# Shaping a nanobody against a VapC toxin

The target, a VapC family toxin from a type II toxin-antitoxin system of Brevundimonas sp.: MSTIILDSNVLLWWMAGEDRLLRTGWIERIDTQPGMSLSVVSPWELWVRVGTGKLVLPPAFDRVLAEARFDLLPISVADGRRAGLLPLLHKDPFDRMIIAQALNRDATVVTGDKDFAQYGVRTILV

The starting nanobody: EVQLQASGGGFVQPGGSLRLSCAASGATSSNDAKGWFRQAPGKEREFVSAISNGGGEIHYYADSVKGRFTISRDNSKNTVYLQMNSLRAEDTATYYCAWLKRSEDTPSRLYWGQGTQVTVSS

The site centres on the target's helical residues Trp14, Met15, Asp19, Leu22, Arg23, Ile27 and Glu28, with Gly17 in a loop between them. Pro58 to Ala60 and Val64 lie along one side. All structures and binding changes here are a computer model's predictions, not experimental observations. Numbering runs sequentially along each chain rather than following an antibody scheme.

At the start, the nanobody's Ser52, Tyr60 and Arg102 make polar contacts with target Asp19, while its Glu44 forms a salt bridge with Arg29. CDR3 residues Leu100, Pro107, Ser108 and Leu110 lie across the site, joined by framework residues Phe37, Phe47 and Trp112. Each variant carries swaps in the nanobody and is compared with the parent, the best design so far.

## CDR3 along the Met15 helix

The first variant combines E104W and S108V, and it ranks lower than the parent. In the parent, Glu104 only grazes target Pro58, whereas Ser108 hydrogen-bonds to the backbone of Trp14 and Gly17 and pairs its own backbone with that of Met15. The variant has no reliable pose. Valine lacks the hydroxyl and may crowd this close approach, though the large tryptophan could also be responsible.

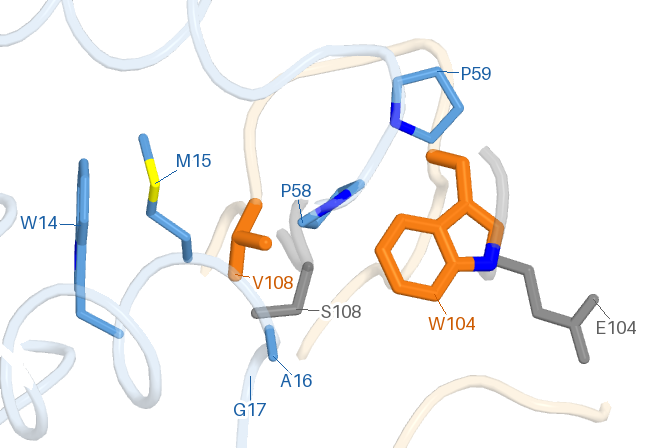
S108V and E104W near target Trp14, Met15, Gly17 and Pro58, with old side chains in gray, new ones in orange and target residues in blue. In every panel, a dashed line is a polar contact in that particular model; a bond that most other predictions lack is treated as absent in the text.

With L100V, D105T, P107H and S108F, predicted affinity is far lower. The original Leu100 rests on target Gly17 and Leu22, Pro107 on Met15 and Val64, and Asp105 sits at the fringe. The model cannot place this variant with confidence. A phenyl ring at 108 may not fit against the target backbone, but it is one of four suspects.

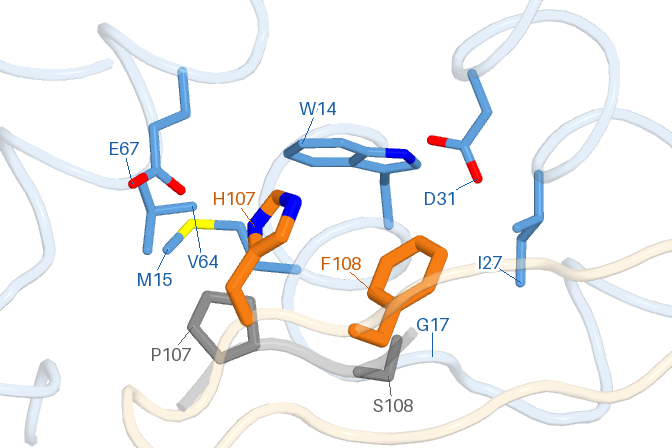
S108F and P107H beside target Trp14, Met15, Gly17 and Val64.

Pairing S108A with L110F gives a variant that is predicted to bind more tightly. Ala108 gives up the serine's side-chain hydrogen bonds but keeps the backbone bond to target Met15. Phe110 retains leucine's contacts with Ile27 and Glu28 and also reaches Leu22. Elsewhere, binder Phe37 trades Leu22 for Glu28, and Pro107 gains Pro58. The ring plausibly covers the nonpolar patch more fully, although the swaps are not tested separately. Both carry forward into the new parent.

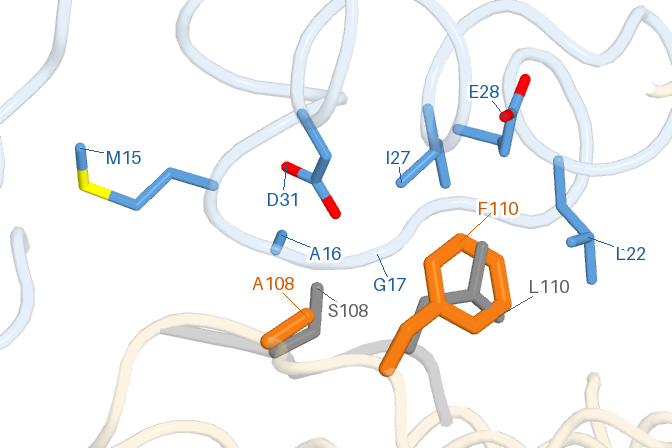
L110F and S108A with target Met15, Gly17, Leu22, Ile27 and Glu28.

## The flanks of CDR3

R102F with D105T is far inferior by the score. The parent's Arg102 donates a hydrogen bond to the backbone of target Gly17 and forms a salt bridge with Asp19, while Asp105 merely brushes Pro58 and Pro59. No dependable pose emerges. Phenylalanine can make neither of arginine's polar interactions, which makes it the likelier cause.

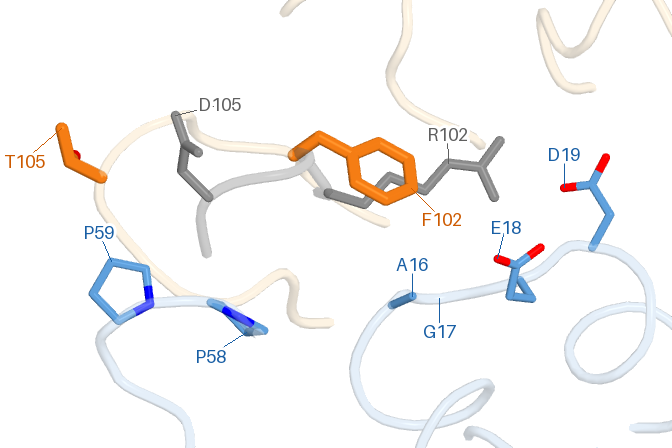
R102F and D105T, laid onto the parent's pose, near target Gly17, Asp19, Pro58 and Pro59.

The next variant carries K101R, T106S, A108S and F110L, and it ranks much lower. Position 101 has no consistent target contact either way, and 106 stays peripheral. Ser108 recovers its hydrogen bonds, but Leu110 no longer reaches target Leu22. Framework contacts shift too: Phe37 returns to Leu22, Phe47 leaves it, and Phe37 and Arg45 lose Glu28. The restored hydrogen bonds apparently cannot offset the other changes.

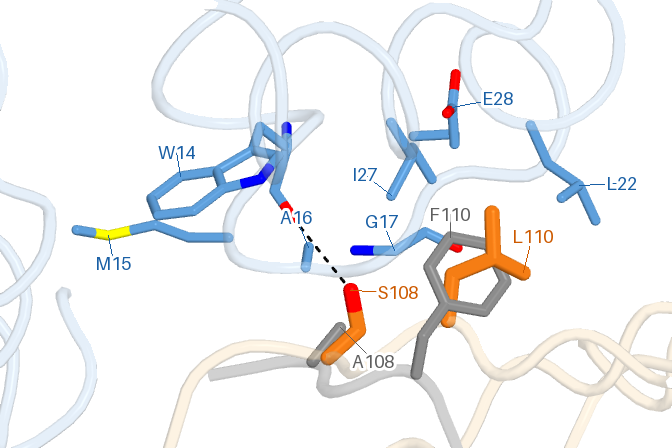
F110L and A108S alongside target Trp14, Gly17, Leu22, Ile27 and Glu28.

R102K and E104D both conserve charge, and together they are predicted to bind much more weakly. Lys102 keeps the bonds to target Gly17 and Asp19 and also packs against Gly17, while Asp104 remains at the edge. Binder Phe47 loses Leu22, and Pro107 loses Pro58. These modest shifts do not readily explain so large a drop, though arginine's broad guanidinium group may hold the loop better than lysine's amine.

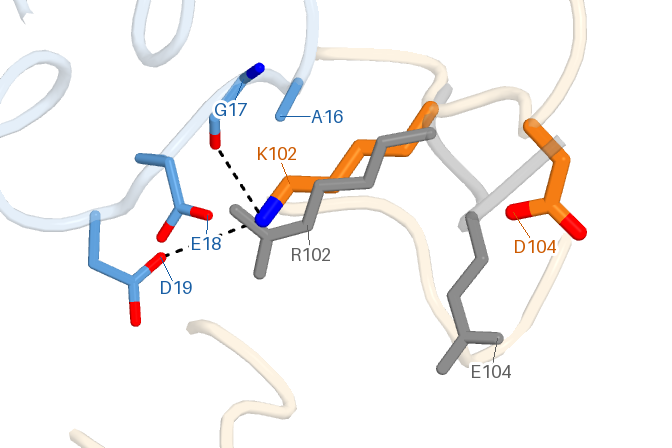
R102K and E104D in a view of target Gly17, Glu18 and Asp19.

## The middle of CDR3 and the Pro58 loop

With D105F and P107I, predicted affinity is higher. Phe105, like the aspartate before it, only skims target Pro58 and Pro59. Ile107 keeps proline's contacts with Met15, Pro58 and Val64 and adds Trp14. The extra nonpolar packing may help, as might removing the charge at 105. This variant becomes the parent.

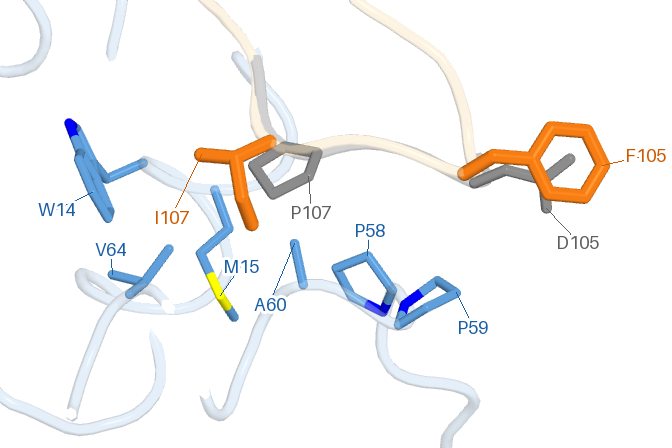
P107I and D105F by target Trp14, Met15, Pro58, Pro59 and Val64.

Next come E104S and F105E, which together rank lower. Both positions touch the target's Pro58 loop only lightly before and after, with Ser104 now also grazing Pro59 and Glu105 grazing Ala60. Such faint contacts offer no clear explanation.

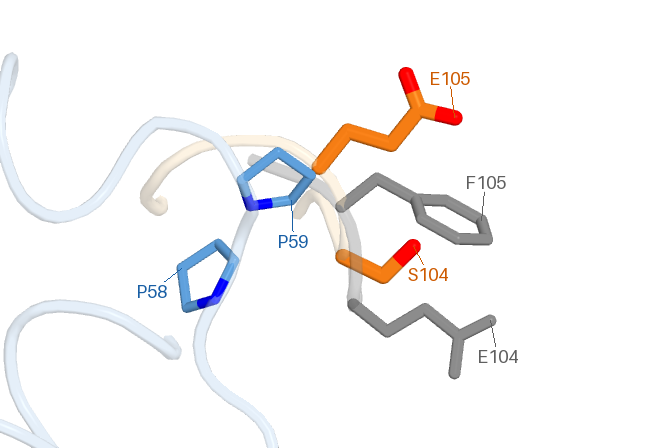
F105E and E104S next to target Pro58 and Pro59.

Combining R102K with F110T leaves predicted affinity far lower. The swaps affect both the arginine that engages target Gly17 and Asp19 and the ring that covers Leu22, Ile27 and Glu28, and the resulting pose is uncertain. Small, polar threonine is probably a poor substitute for that ring, and lysine at 102 has already accompanied a large drop.

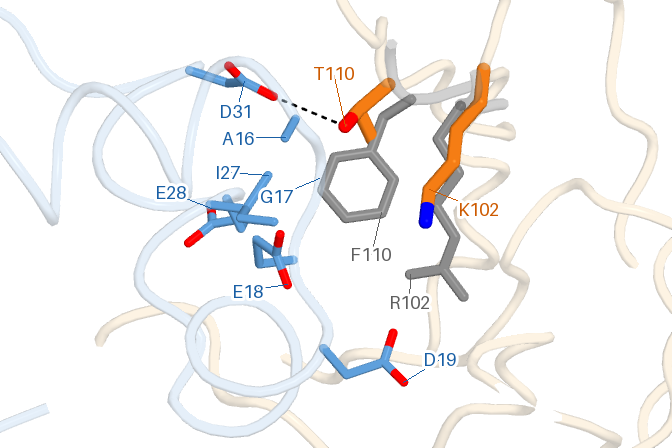
R102K and F110T with target Gly17, Asp19, Ile27 and Glu28.

A variant with I58T, E104S, F105E and I107N is superior by the score. In CDR2, Ile58 had grazed target Asp19, and Thr58 makes no lasting contact. Ser104 stays peripheral. Glu105 now packs against Pro59 and forms a backbone-to-backbone hydrogen bond with Ala60, while Asn107 keeps Met15 and Val64 but gives up Trp14 and Pro58.

E104S and F105E alone ranked lower on this same parent, so I58T, I107N or both make the difference. Perhaps asparagine lets CDR3 settle closer to the target's loop. All four swaps pass into the new parent.

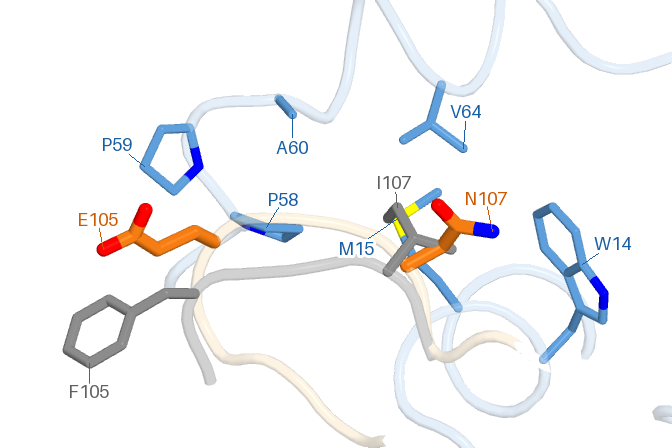
I107N and F105E among target Trp14, Met15, Pro59, Ala60 and Val64.

## CDR3 and its CDR2 neighbours

S104A with F110L is predicted to bind far more weakly. Ala104 brushes target Pro58 and Pro59 just as serine does, while Leu110 holds Ile27 and Glu28 but loses Leu22. That lost contact echoes the earlier return to leucine and suggests that the ring matters, although serine's hydroxyl might also help shape the loop.

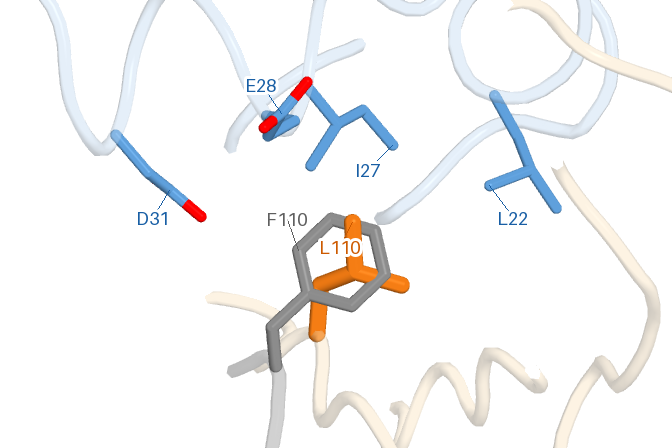
F110L facing target Leu22, Ile27 and Glu28.

When S104A is paired with N107D, the variant ranks far lower. The parent's Ser104 is at the margin and Asn107 lies against target Met15 and Val64, but the variant has no trustworthy pose. Aspartate would put a charge against nonpolar side chains, which is generally costly. Since S104A appears in this drop and the previous one, it remains a suspect too.

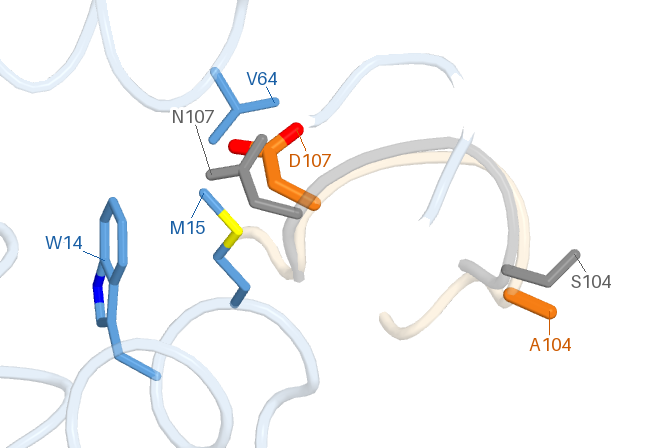
N107D and S104A in a view of target Trp14, Met15 and Val64.

The set E105Y, T106W, A108Y and F110N is much inferior by the score. It puts aromatic rings in place of Glu105, which contacts target Pro59 and Ala60, the lightly touching Thr106, and Ala108, which bonds to Met15. It also trades the ring over Leu22 for a polar amide. The model finds no convincing placement, and crowding and lost packing are both plausible causes.

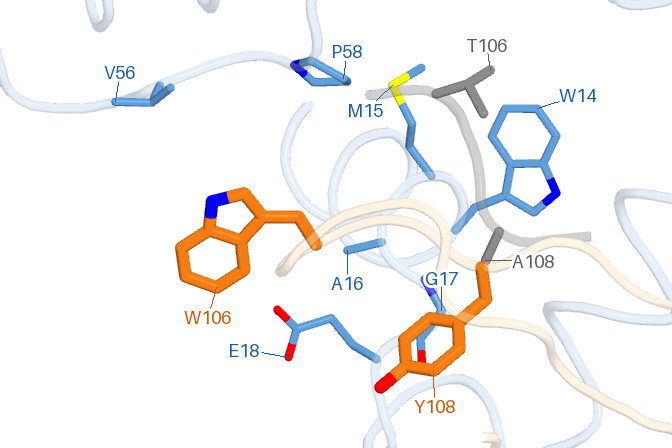
T106W and A108Y, laid onto the parent's pose, near target Trp14, Met15, Gly17 and Pro58.

For S52V, G54S, L100I and N107I, predicted affinity is much lower. In the parent, Ser52 hydrogen-bonds to target Asp19 and Gly54 grazes it, Leu100 packs against Gly17 and Ile27, and Asn107 meets Met15 and Val64. The new pose is unreliable. Valine cannot supply the bond to Asp19, which may matter. Isoleucine at 107 suited an earlier parent, so it is not inherently unsuitable.

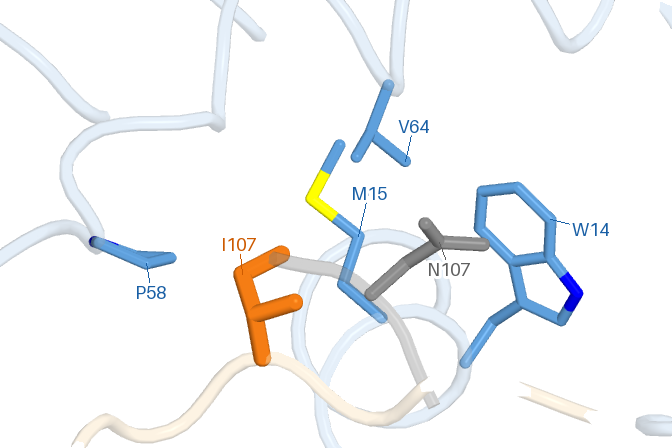
N107I near target Trp14, Met15, Pro58 and Val64.

L100R, S104I, N107K and F110Y together rank far lower. Positive charges replace Leu100, beside target Gly17 and Ile27, and Asn107, beside Met15 and Val64. The marginal Ser104 grows bulkier, and the ring over Leu22 gains a hydroxyl. With no well-defined pose, burial of polar groups is only a possible explanation.

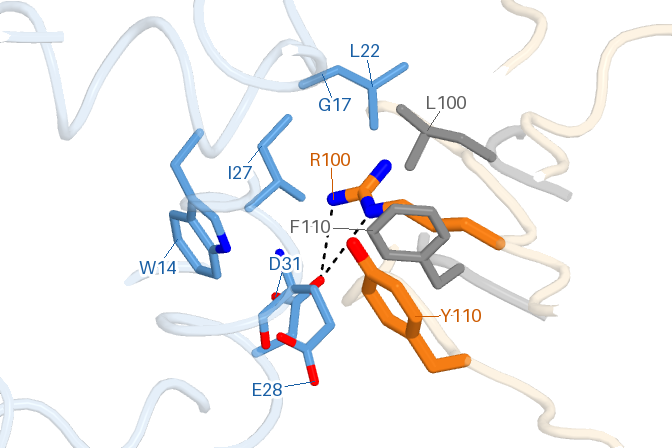
F110Y and L100R around target Gly17, Leu22, Ile27 and Glu28.

## The whole interface

The best design carries I58T, E104S, D105E, P107N, S108A and L110F relative to the start. It ranks far higher than the starting nanobody, and its modelled interface is confident.

Its sequence: EVQLQASGGGFVQPGGSLRLSCAASGATSSNDAKGWFRQAPGKEREFVSAISNGGGETHYYADSVKGRFTISRDNSKNTVYLQMNSLRAEDTATYYCAWLKRSSETNARFYWGQGTQVTVSS

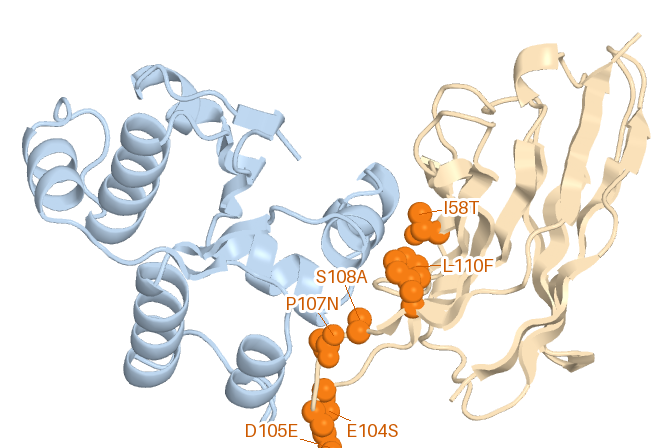
The final complex, with the target in pale blue, the nanobody in pale orange and side chains that differ from the start as orange spheres.

Because the swaps come in groups, preferences at single positions are inferences. The predictions favor polar partners for target Asp19, namely binder Arg102, Ser52 and Tyr60. They favor nonpolar cover for Leu22, Ile27 and the side of Glu28, led by Phe110 with Leu100 nearby. The framework supports this with Phe37, Arg45 and Trp112 on Glu28, Phe47 on Leu22 and Arg23, and Glu44 paired with Arg29.

Binder position 108 appears to need a small side chain so that its backbone can meet target Met15. Position 107 accepts uncharged proline, isoleucine or asparagine, depending on its neighbours. Glu105 reaches target Pro59 and Ala60 when accompanied by Thr58, Ser104 and Asn107. The predictions argue against bulk at 108, charge at 100 or 107, replacing Arg102 even with lysine, and a smaller or more polar residue at 110.